# Substitutions in a minibinder against a YlxR family protein

The target is a YlxR family protein from Bacillota.

Target sequence: MKAKREVKRMCVGCGEMFDKRELIRVVKSPEGEVSLDLTGKKNGRGAYVCNNPECLKKARKRKSIERAFSMKIEDAVYDKMEEEITNAKG

Starting binder sequence: SWVEALAESGPEDPDVRSFARSLLRQWRRSGGDLAVALAAVRSRFERDPMVRVYIDMTAERAERERRAAQ

Computed backbone of the complex, before any changes:
């Protein structure tokens, strides 16, 4: 009855808990650059959003990620990340 | 429960994990009242910008739970 690696994270867009594998990590690198971490291997502090563009749009509107990272995130950075999530869903 | 899932899931960020564990403890002591639990721990954690995002979403969830219980 051993539960295997049920690591859940909160989506900072909608606030619900999901298996980490169902989420996409947004990372602030040690150099201060914000990007998606599609492999989970990027260095830095992470926040998670659902694997759909709606939750990133929610987080963008709420400024959840900017508050978490204590920084302004430019529209171009958000636009790139939303495009990447959309392309990942197909 | 949501708060149990949060407490179990915090290994990546130790400050979020600490918040979630403290929240869970207070949630159990309050008989499952998330608003009371959050009030009990909030001031200790709100200096961390990452944790403040979790605090804010906890507060929103507490409000939804209160409405659902009415």
């Amino acid at each position: 009855m051993k539960a295997k690696r049920e690591v859940k994270r909160m989506c900072v867009g909608c606030g619900e808990m999901f298996d980490k594998r169902e989420l996409i990590r947004v990372v602030k690198s040690p150099e201060g650059e914000v990007s998606l971490d599609l492999t989970g291997k990027k260095n830095g502090r992470g926040a998670y959003v659902c694997n759909n563009p709606e939750c990133l749009k929610k987080a963008r509107k709420r400024k959840s990620i900017e508050r978490a990272f204590s920084m302004k995130i430019e529209d171009a950075v958000y636009d790139k990340m939303e495009e990447e999530i959309t392309n990942a869903k197909g | 429960s949501w708060v149990e899932a949060l407490a179990e899931s915090g290994p990546e960020d130790p400050d979020v994990r600490s918040f979630a564990r403290s929240l869970l403890r207070q949630w159990r002591r309050s008989g499952g009242d998330l608003a009371v639990a959050l009030a009990a721990v909030r001031s200790r954690f709100e200096r961390d910008p990452m944790v403040r995002v979790y605090i804010d979403m906890t507060a929103e969830r507490a409000e939804r739970e209160r409405r659902a219980a009415q």

All structures and binding effects described here are computed predictions, not laboratory measurements.

## 1. Gly10 to Tyr and Pro49 to Tyr

What happens when tyrosines replace the binder's loop residue Gly10 and its helix 4 residue Pro49?

Prediction: Predicted affinity decreases, so the starting design remains the reference, the best design so far. Gly10 only grazes target Arg9, whereas Tyr10 rests against it and hydrogen-bonds to the target's Met10 backbone. Tyr49 makes firmer contact with target Ser70 than proline does. These added contacts do not explain the loss.

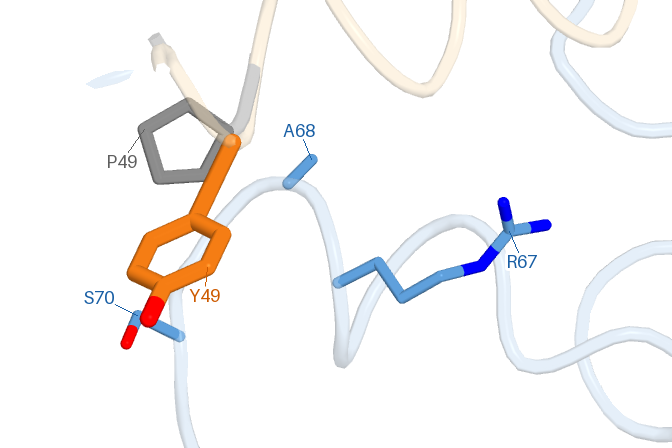
Pro49 to Tyr, with the old side chain gray, the new one orange, and target Arg67, Ala68 and Ser70 blue. Only one of the repeated predictions is pictured each time, with dashes for its possible hydrogen bonds; the text follows the consensus of the predictions, so the two can differ.

## 2. Met50 to Arg

How does arginine fare in place of Met50 in helix 4?

Prediction: It brings a predicted loss. Met50 lies against target Arg45, Ala68 and Phe69. Arginine keeps only the Arg45 contact, putting two positive charges together, and binder Asp48 loses its salt bridge to that residue. Repulsion and reduced nonpolar packing probably both contribute.

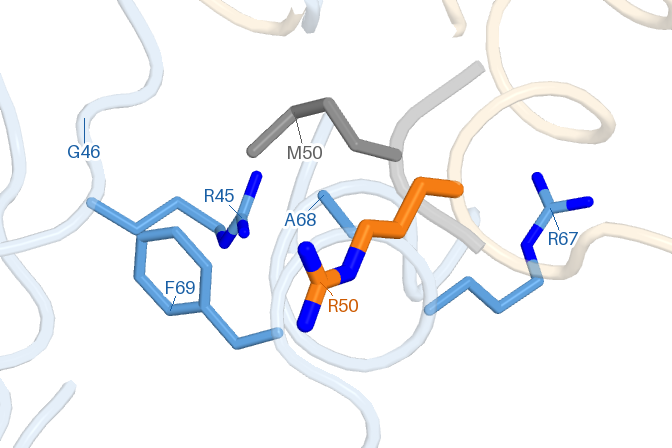
Met50 to Arg beside target Arg45, Ala68 and Phe69.

## 3. Asp13 to Pro and Pro49 to Ala

What if loop residue Asp13 becomes proline while Pro49 becomes alanine?

Prediction: Predicted affinity decreases. Pro13 cannot replace aspartate's salt bridge to target Arg45, and the bridge from binder Asp48 disappears too. Ala49, like proline, only skims the target. The missing charge pairs are a plausible cause, though neither substitution is tested alone.

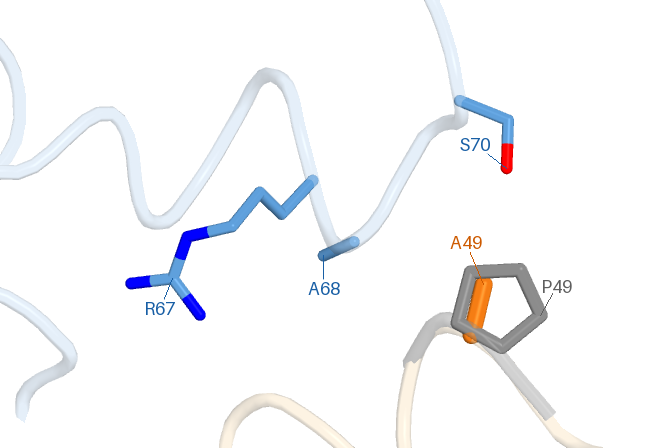
Pro49 to Ala near target Arg67, Ala68 and Ser70.

## 4. Ser9 to Ala

Does changing Ser9 to alanine in helix 1 matter?

Prediction: Predicted affinity is about the same, and the reference stays. Alanine gives up serine's hydrogen bond to the target's Lys8 backbone but retains the packing there and a backbone hydrogen bond to target Arg9. The hydroxyl appears dispensable.

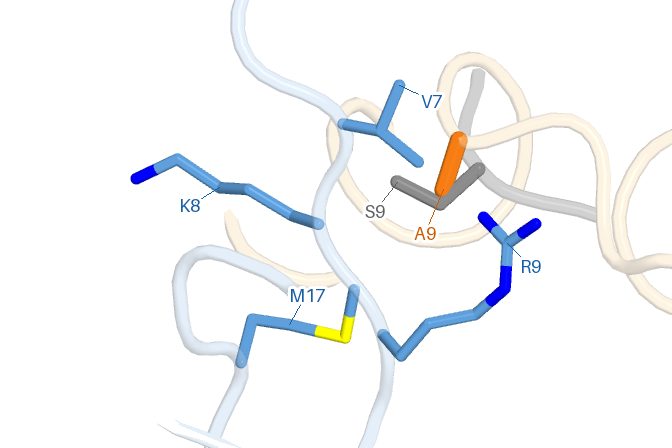
Ser9 to Ala beside target Lys8 and Arg9.

## 5. Arg61 to Tyr

What follows from exchanging Arg61 in helix 4 for tyrosine?

Prediction: A predicted loss follows. Arg61 forms a salt bridge with target Glu16, which the uncharged tyrosine hardly reaches. This acidic spot seems to prefer a positive partner.

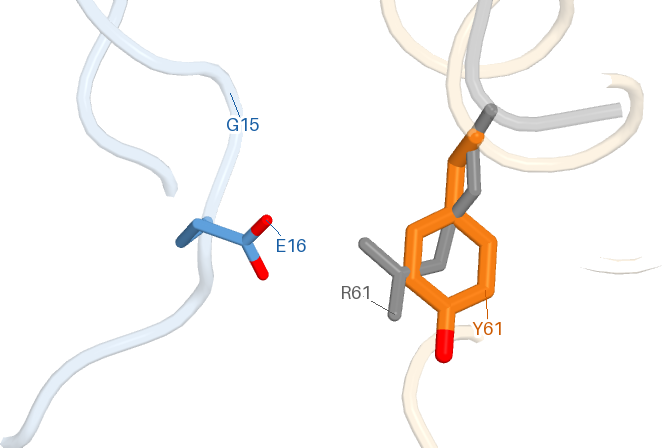
Arg61 to Tyr near target Gly15 and Glu16.

## 6. Trp2 to Phe and Asp15 to Ala

How does the binder respond to phenylalanine at position 2 in helix 1 and alanine at position 15 in helix 2?

Prediction: Predicted affinity increases, and this variant becomes the reference. Trp2 contacts target Met17 and hydrogen-bonds to the target's Gly15 backbone. Phe2 drops that bond but nestles against both target Met10 and Met17, good partners for a nonpolar ring. Ala15 gives up a salt bridge to target Arg45.

Elsewhere, binder Glu12 pairs with target Lys20, and binder Arg61 bonds to the target's Gly15 backbone. Neither substitution can be credited separately.

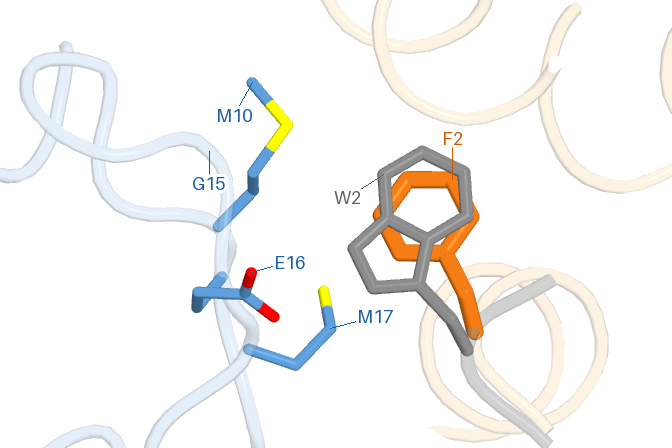
Trp2 to Phe beside target Met10, Gly15 and Met17.

## 7. Asp13 to Gln and Met50 to Ile

What comes of pairing glutamine at position 13 with isoleucine at position 50?

Prediction: The result is a large predicted loss. Neutral Gln13 lacks the salt bridge to target Arg45, and binder Asp48 loses its bridge too. The shorter, branched Ile50 still meets target Arg45 and Ala68 but misses Phe69. Lost charge pairing, lost reach or both may be responsible.

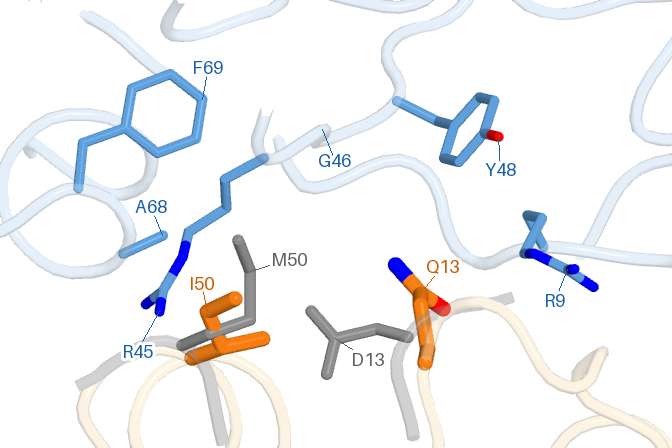
Met50 to Ile and Asp13 to Gln around target Arg45, Gly46, Ala68 and Phe69.

## 8. Ser9 to Tyr

What does tyrosine do in place of Ser9?

Prediction: Predicted affinity decreases sharply. Tyr9 lies against target Lys8 and Arg9 but loses the hydrogen bonds to both, and binder Arg61 releases the target's Gly15 backbone. Since alanine is tolerated here, the likely problem is bulk that disturbs the backbone pairing.

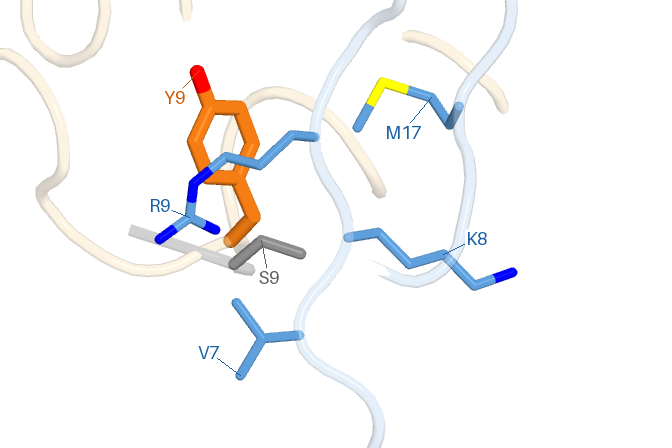
Ser9 to Tyr beside target Lys8 and Arg9.

## 9. Asp48 to Tyr and Met50 to Trp

How do two aromatics fare, tyrosine at loop position 48 and tryptophan at position 50?

Prediction: They produce a large predicted loss. The binder's new Tyr48 has no lasting target contact, where aspartate paired with target Arg45. Trp50 only brushes target Arg45 and Ala68, suggesting that its rigid ring cannot settle where flexible methionine does. Their individual effects are unresolved.

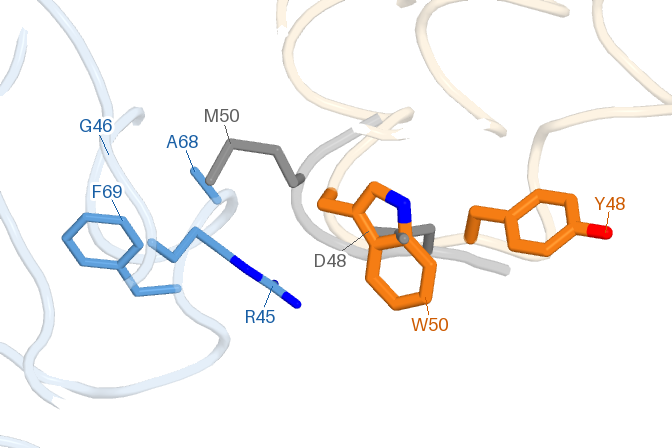
Met50 to Trp and Asp48 to Tyr near target Arg45, Ala68 and Phe69.

## 10. Ala5 to Gln

What is the effect of lengthening Ala5 in helix 1 to glutamine?

Prediction: Predicted affinity is essentially unchanged, and the reference keeps alanine. Both side chains touch target Met17, and the added amide finds no steady polar partner, so the extra length seems to offer little.

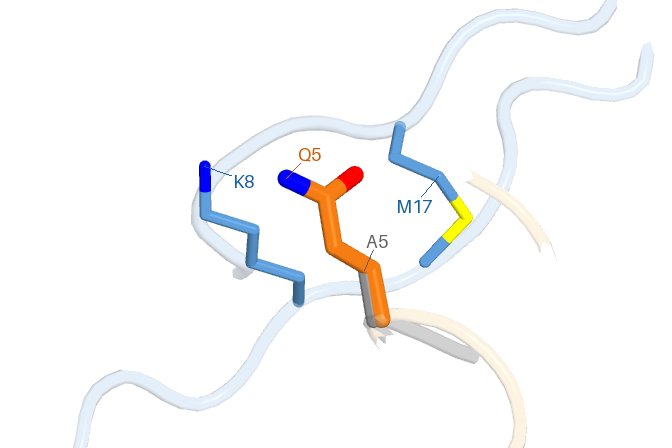
Ala5 to Gln near target Lys8 and Met17.

## 11. Met57 to Phe

What happens when Met57 in helix 4 becomes phenylalanine?

Prediction: There is a predicted gain, and Phe57 joins the reference. The ring preserves methionine's contacts with target Met10, Val12 and Arg62 while adding target Gly13, Cys14 and Gly15. Its flat face probably covers this glycine-rich stretch more fully, outweighing a lost backbone hydrogen bond between binder Gly10 and target Arg9.

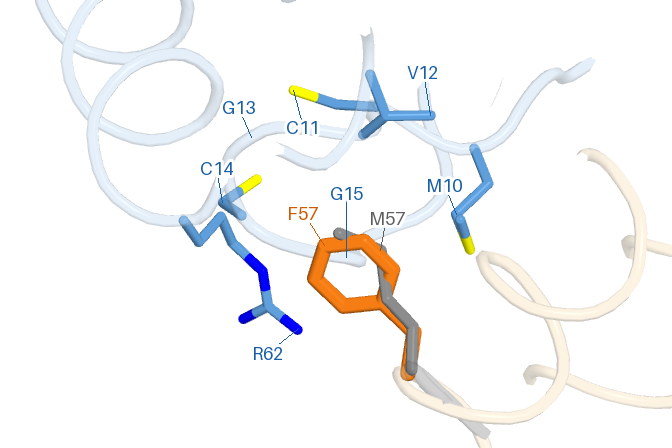
Met57 to Phe among target Met10, Val12, Gly13, Cys14, Gly15 and Arg62.

## 12. Pro11 to Glu

Does glutamate in place of loop residue Pro11 make a difference?

Prediction: Predicted affinity holds roughly level, leaving the reference as it is. Proline scarcely meets target Arg9, while glutamate forms a salt bridge with it, and binder Gly10 regains its backbone bond. The contacts do not explain why no gain follows.

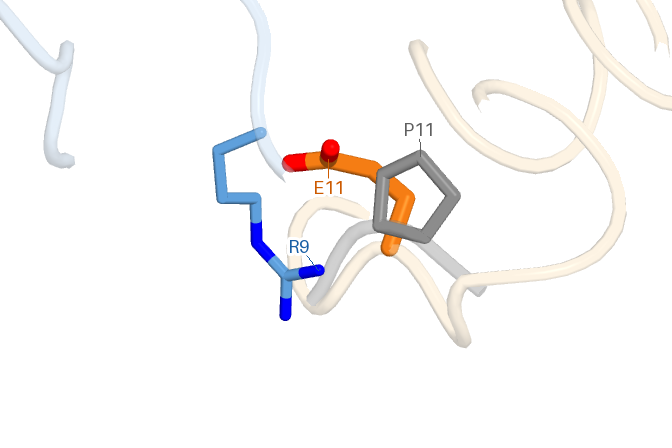
Pro11 to Glu beside target Arg9.

## 13. Gly10 to Trp and Asp48 to Leu

What if two loop residues change, Gly10 to tryptophan and Asp48 to leucine?

Prediction: Predicted affinity decreases steeply. Trp10 only grazes target Arg9, as glycine does, and Leu48 forfeits the salt bridge to target Arg45. Binder Ser9 and Glu12 also lose polar links to target Lys8 and Lys20, respectively. The pair apparently sacrifices interactions without adding useful packing.

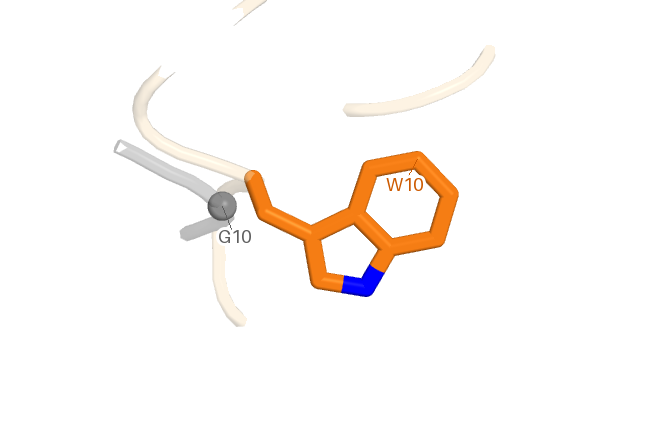
Gly10 to Trp, with no target residue near enough to be shown.

## 14. Ala7 to Gly and Pro11 to Tyr

How does glycine at position 7 in helix 1 combine with tyrosine at position 11?

Prediction: The pair gives a predicted gain, and both enter the reference. Position 7 makes no stable target contact before or after. Unlike proline, Tyr11 presses against target Arg9 and Tyr48 and hydrogen-bonds to the target's Met10 backbone. Binder Gly10 regains its bond to target Arg9, although links to target Lys8 and Lys20 are lost. The contacts point to Tyr11, but Gly7 may contribute.

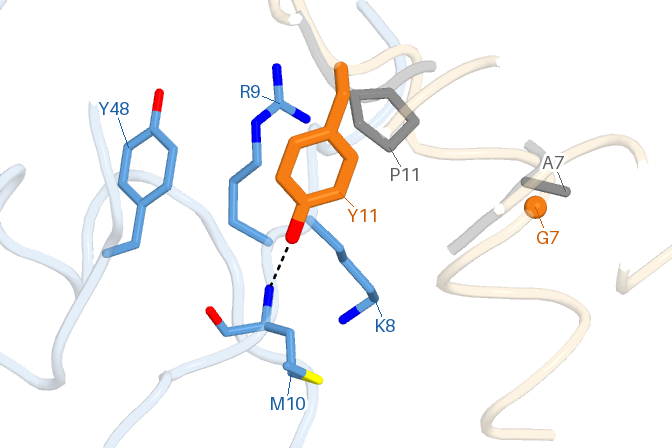
Pro11 to Tyr and Ala7 to Gly near target Arg9, Met10 and Tyr48.

## 15. Pro49 to Tyr

What does tyrosine at position 49 do on its own?

Prediction: It causes a large predicted loss. Pro49 lightly touches target Arg67, Ala68 and Ser70, but the variant cannot be placed reliably on the target, so its contacts are unknown. Proline may help shape the start of helix 4, consistent with the losses in variants 1 and 3.

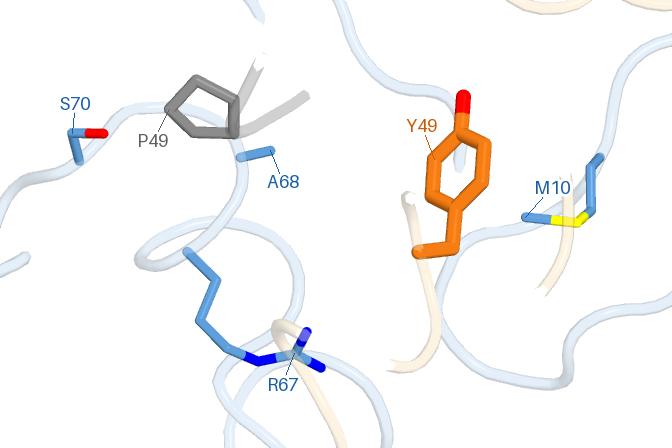
Pro49 to Tyr, overlaid on the earlier design's pose, near target Arg67, Ala68 and Ser70.

## 16. Phe57 to Tyr

What changes when Phe57 acquires a hydroxyl and becomes tyrosine?

Prediction: Predicted affinity barely moves, so the reference retains phenylalanine. Tyrosine keeps the same packing and adds hydrogen bonds to target Arg62 and the backbone of target Val12 and Gly13. These may only repay the cost of removing water from the hydroxyl.

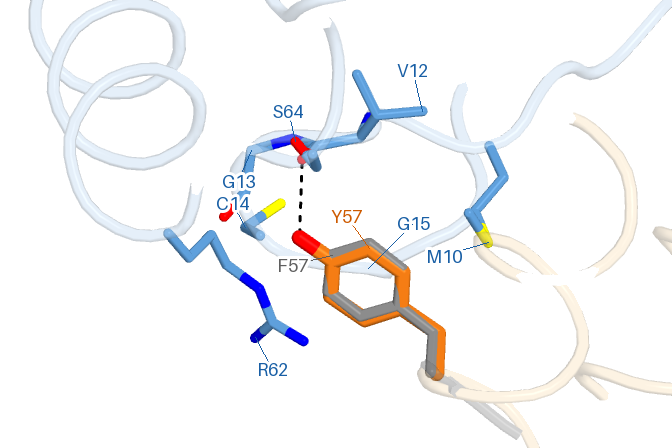
Phe57 to Tyr among target Val12, Gly13 and Arg62.

## 17. Tyr11 to Leu and Phe57 to Tyr

What if tyrosine at position 57 comes with leucine at position 11?

Prediction: Predicted affinity decreases. Tyr57 repeats its contacts from variant 16, where it is neutral, which implicates Leu11. Leucine still touches target Arg9 but loses the packing with target Tyr48 and the hydrogen bond to the target's Met10 backbone.

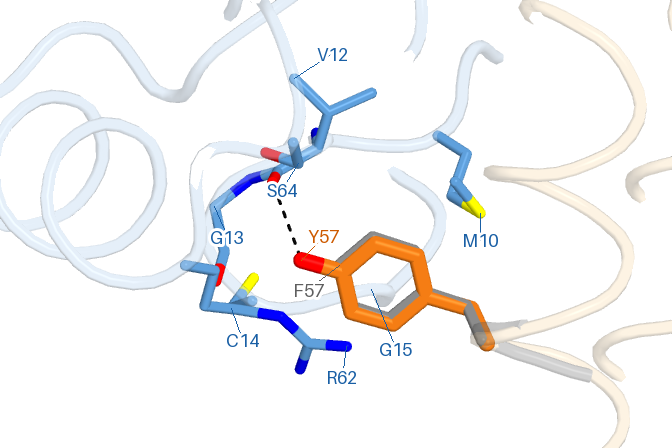
Phe57 to Tyr beside target Met10, Val12, Gly13 and Arg62.

## 18. Ala5 to Ile and Asp13 to Glu

How do isoleucine at position 5 and glutamate at position 13 perform together?

Prediction: The outcome is a predicted loss. Ile5 touches target Lys8 as well as Met17, and Glu13 keeps the bridge to target Arg45 while adding a bond to the target's Gly46 backbone. However, binder Tyr11 leaves target Tyr48, and binder Asp48 loses its salt bridge. The larger side chains may shift their neighbours.

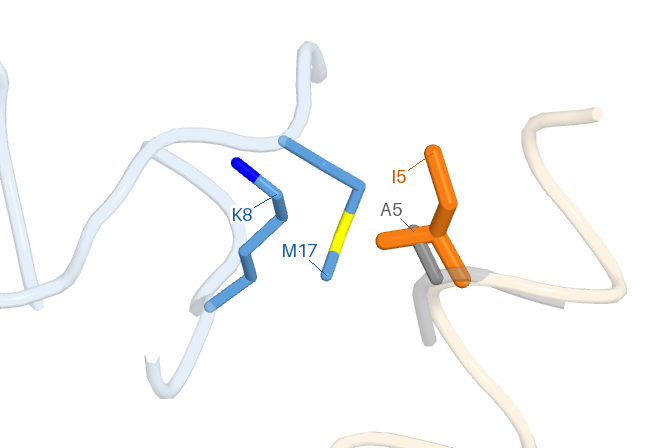
Ala5 to Ile near target Lys8 and Met17.

## 19. Tyr11 to Val and Tyr54 to Trp

What results when Tyr11 becomes valine and Tyr54 in helix 4 becomes tryptophan?

Prediction: Predicted affinity decreases greatly. Val11 retains only the contact with target Arg9. Trp54 meets target Met10 as tyrosine does, but binder Phe2 loses touch with that methionine. Both the missing Tyr11 interactions and crowding by tryptophan could contribute.

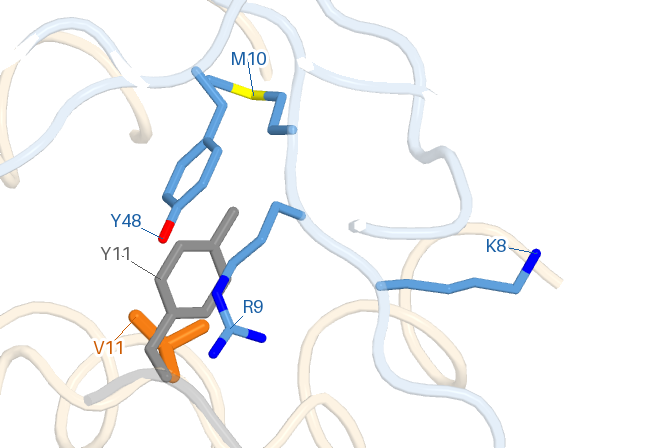
Tyr11 to Val near target Arg9, Met10 and Tyr48.

## What this target wants from a binder

The best design is variant 14, which carries Trp2 to Phe, Ala7 to Gly, Pro11 to Tyr, Asp15 to Ala and Met57 to Phe. It shows a large predicted gain over the start, with a confidently modelled interface.

Final binder sequence: SFVEALGESGYEDPAVRSFARSLLRQWRRSGGDLAVALAAVRSRFERDPMVRVYIDFTAERAERERRAAQ

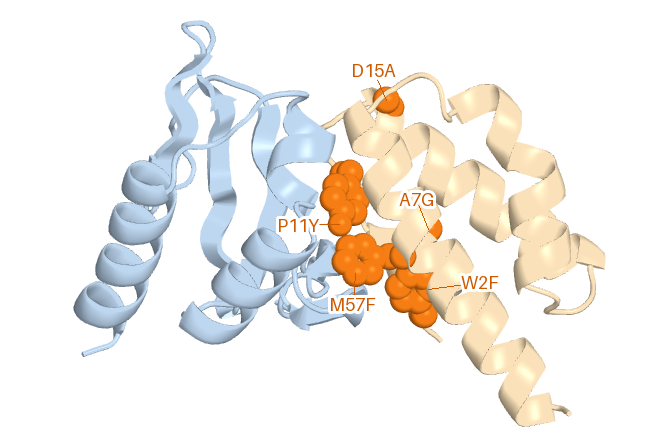
The final complex, with the target pale blue, the binder pale orange and side chains that differ from the start as orange spheres.

The predictions favor nonpolar coverage of target Met10, Val12 and Met17, supplied by binder Phe2, Ala5, Leu6, Val53, Tyr54 and either phenylalanine or tyrosine at position 57. They also favor tyrosine at binder position 11, combining packing with a hydrogen bond, and flexible Met50 against target Ala68 and Phe69.

Complementary charges surround these contacts. Binder Asp13 and Asp48 pair with target Arg45, and binder Arg61 with target Glu16. Binder Glu8, Glu12, Asp56 and Glu60 also pair with target arginines, though no variant tests them.

The predictions argue against bulk at binder position 9, positive charge at 50, and replacing Pro49 or Arg61 with tyrosine. Large rings at position 10 and loss of the Asp48 salt bridge also accompany predicted losses, always alongside other changes. Extra hydrogen bonds or salt bridges do not by themselves ensure a predicted gain.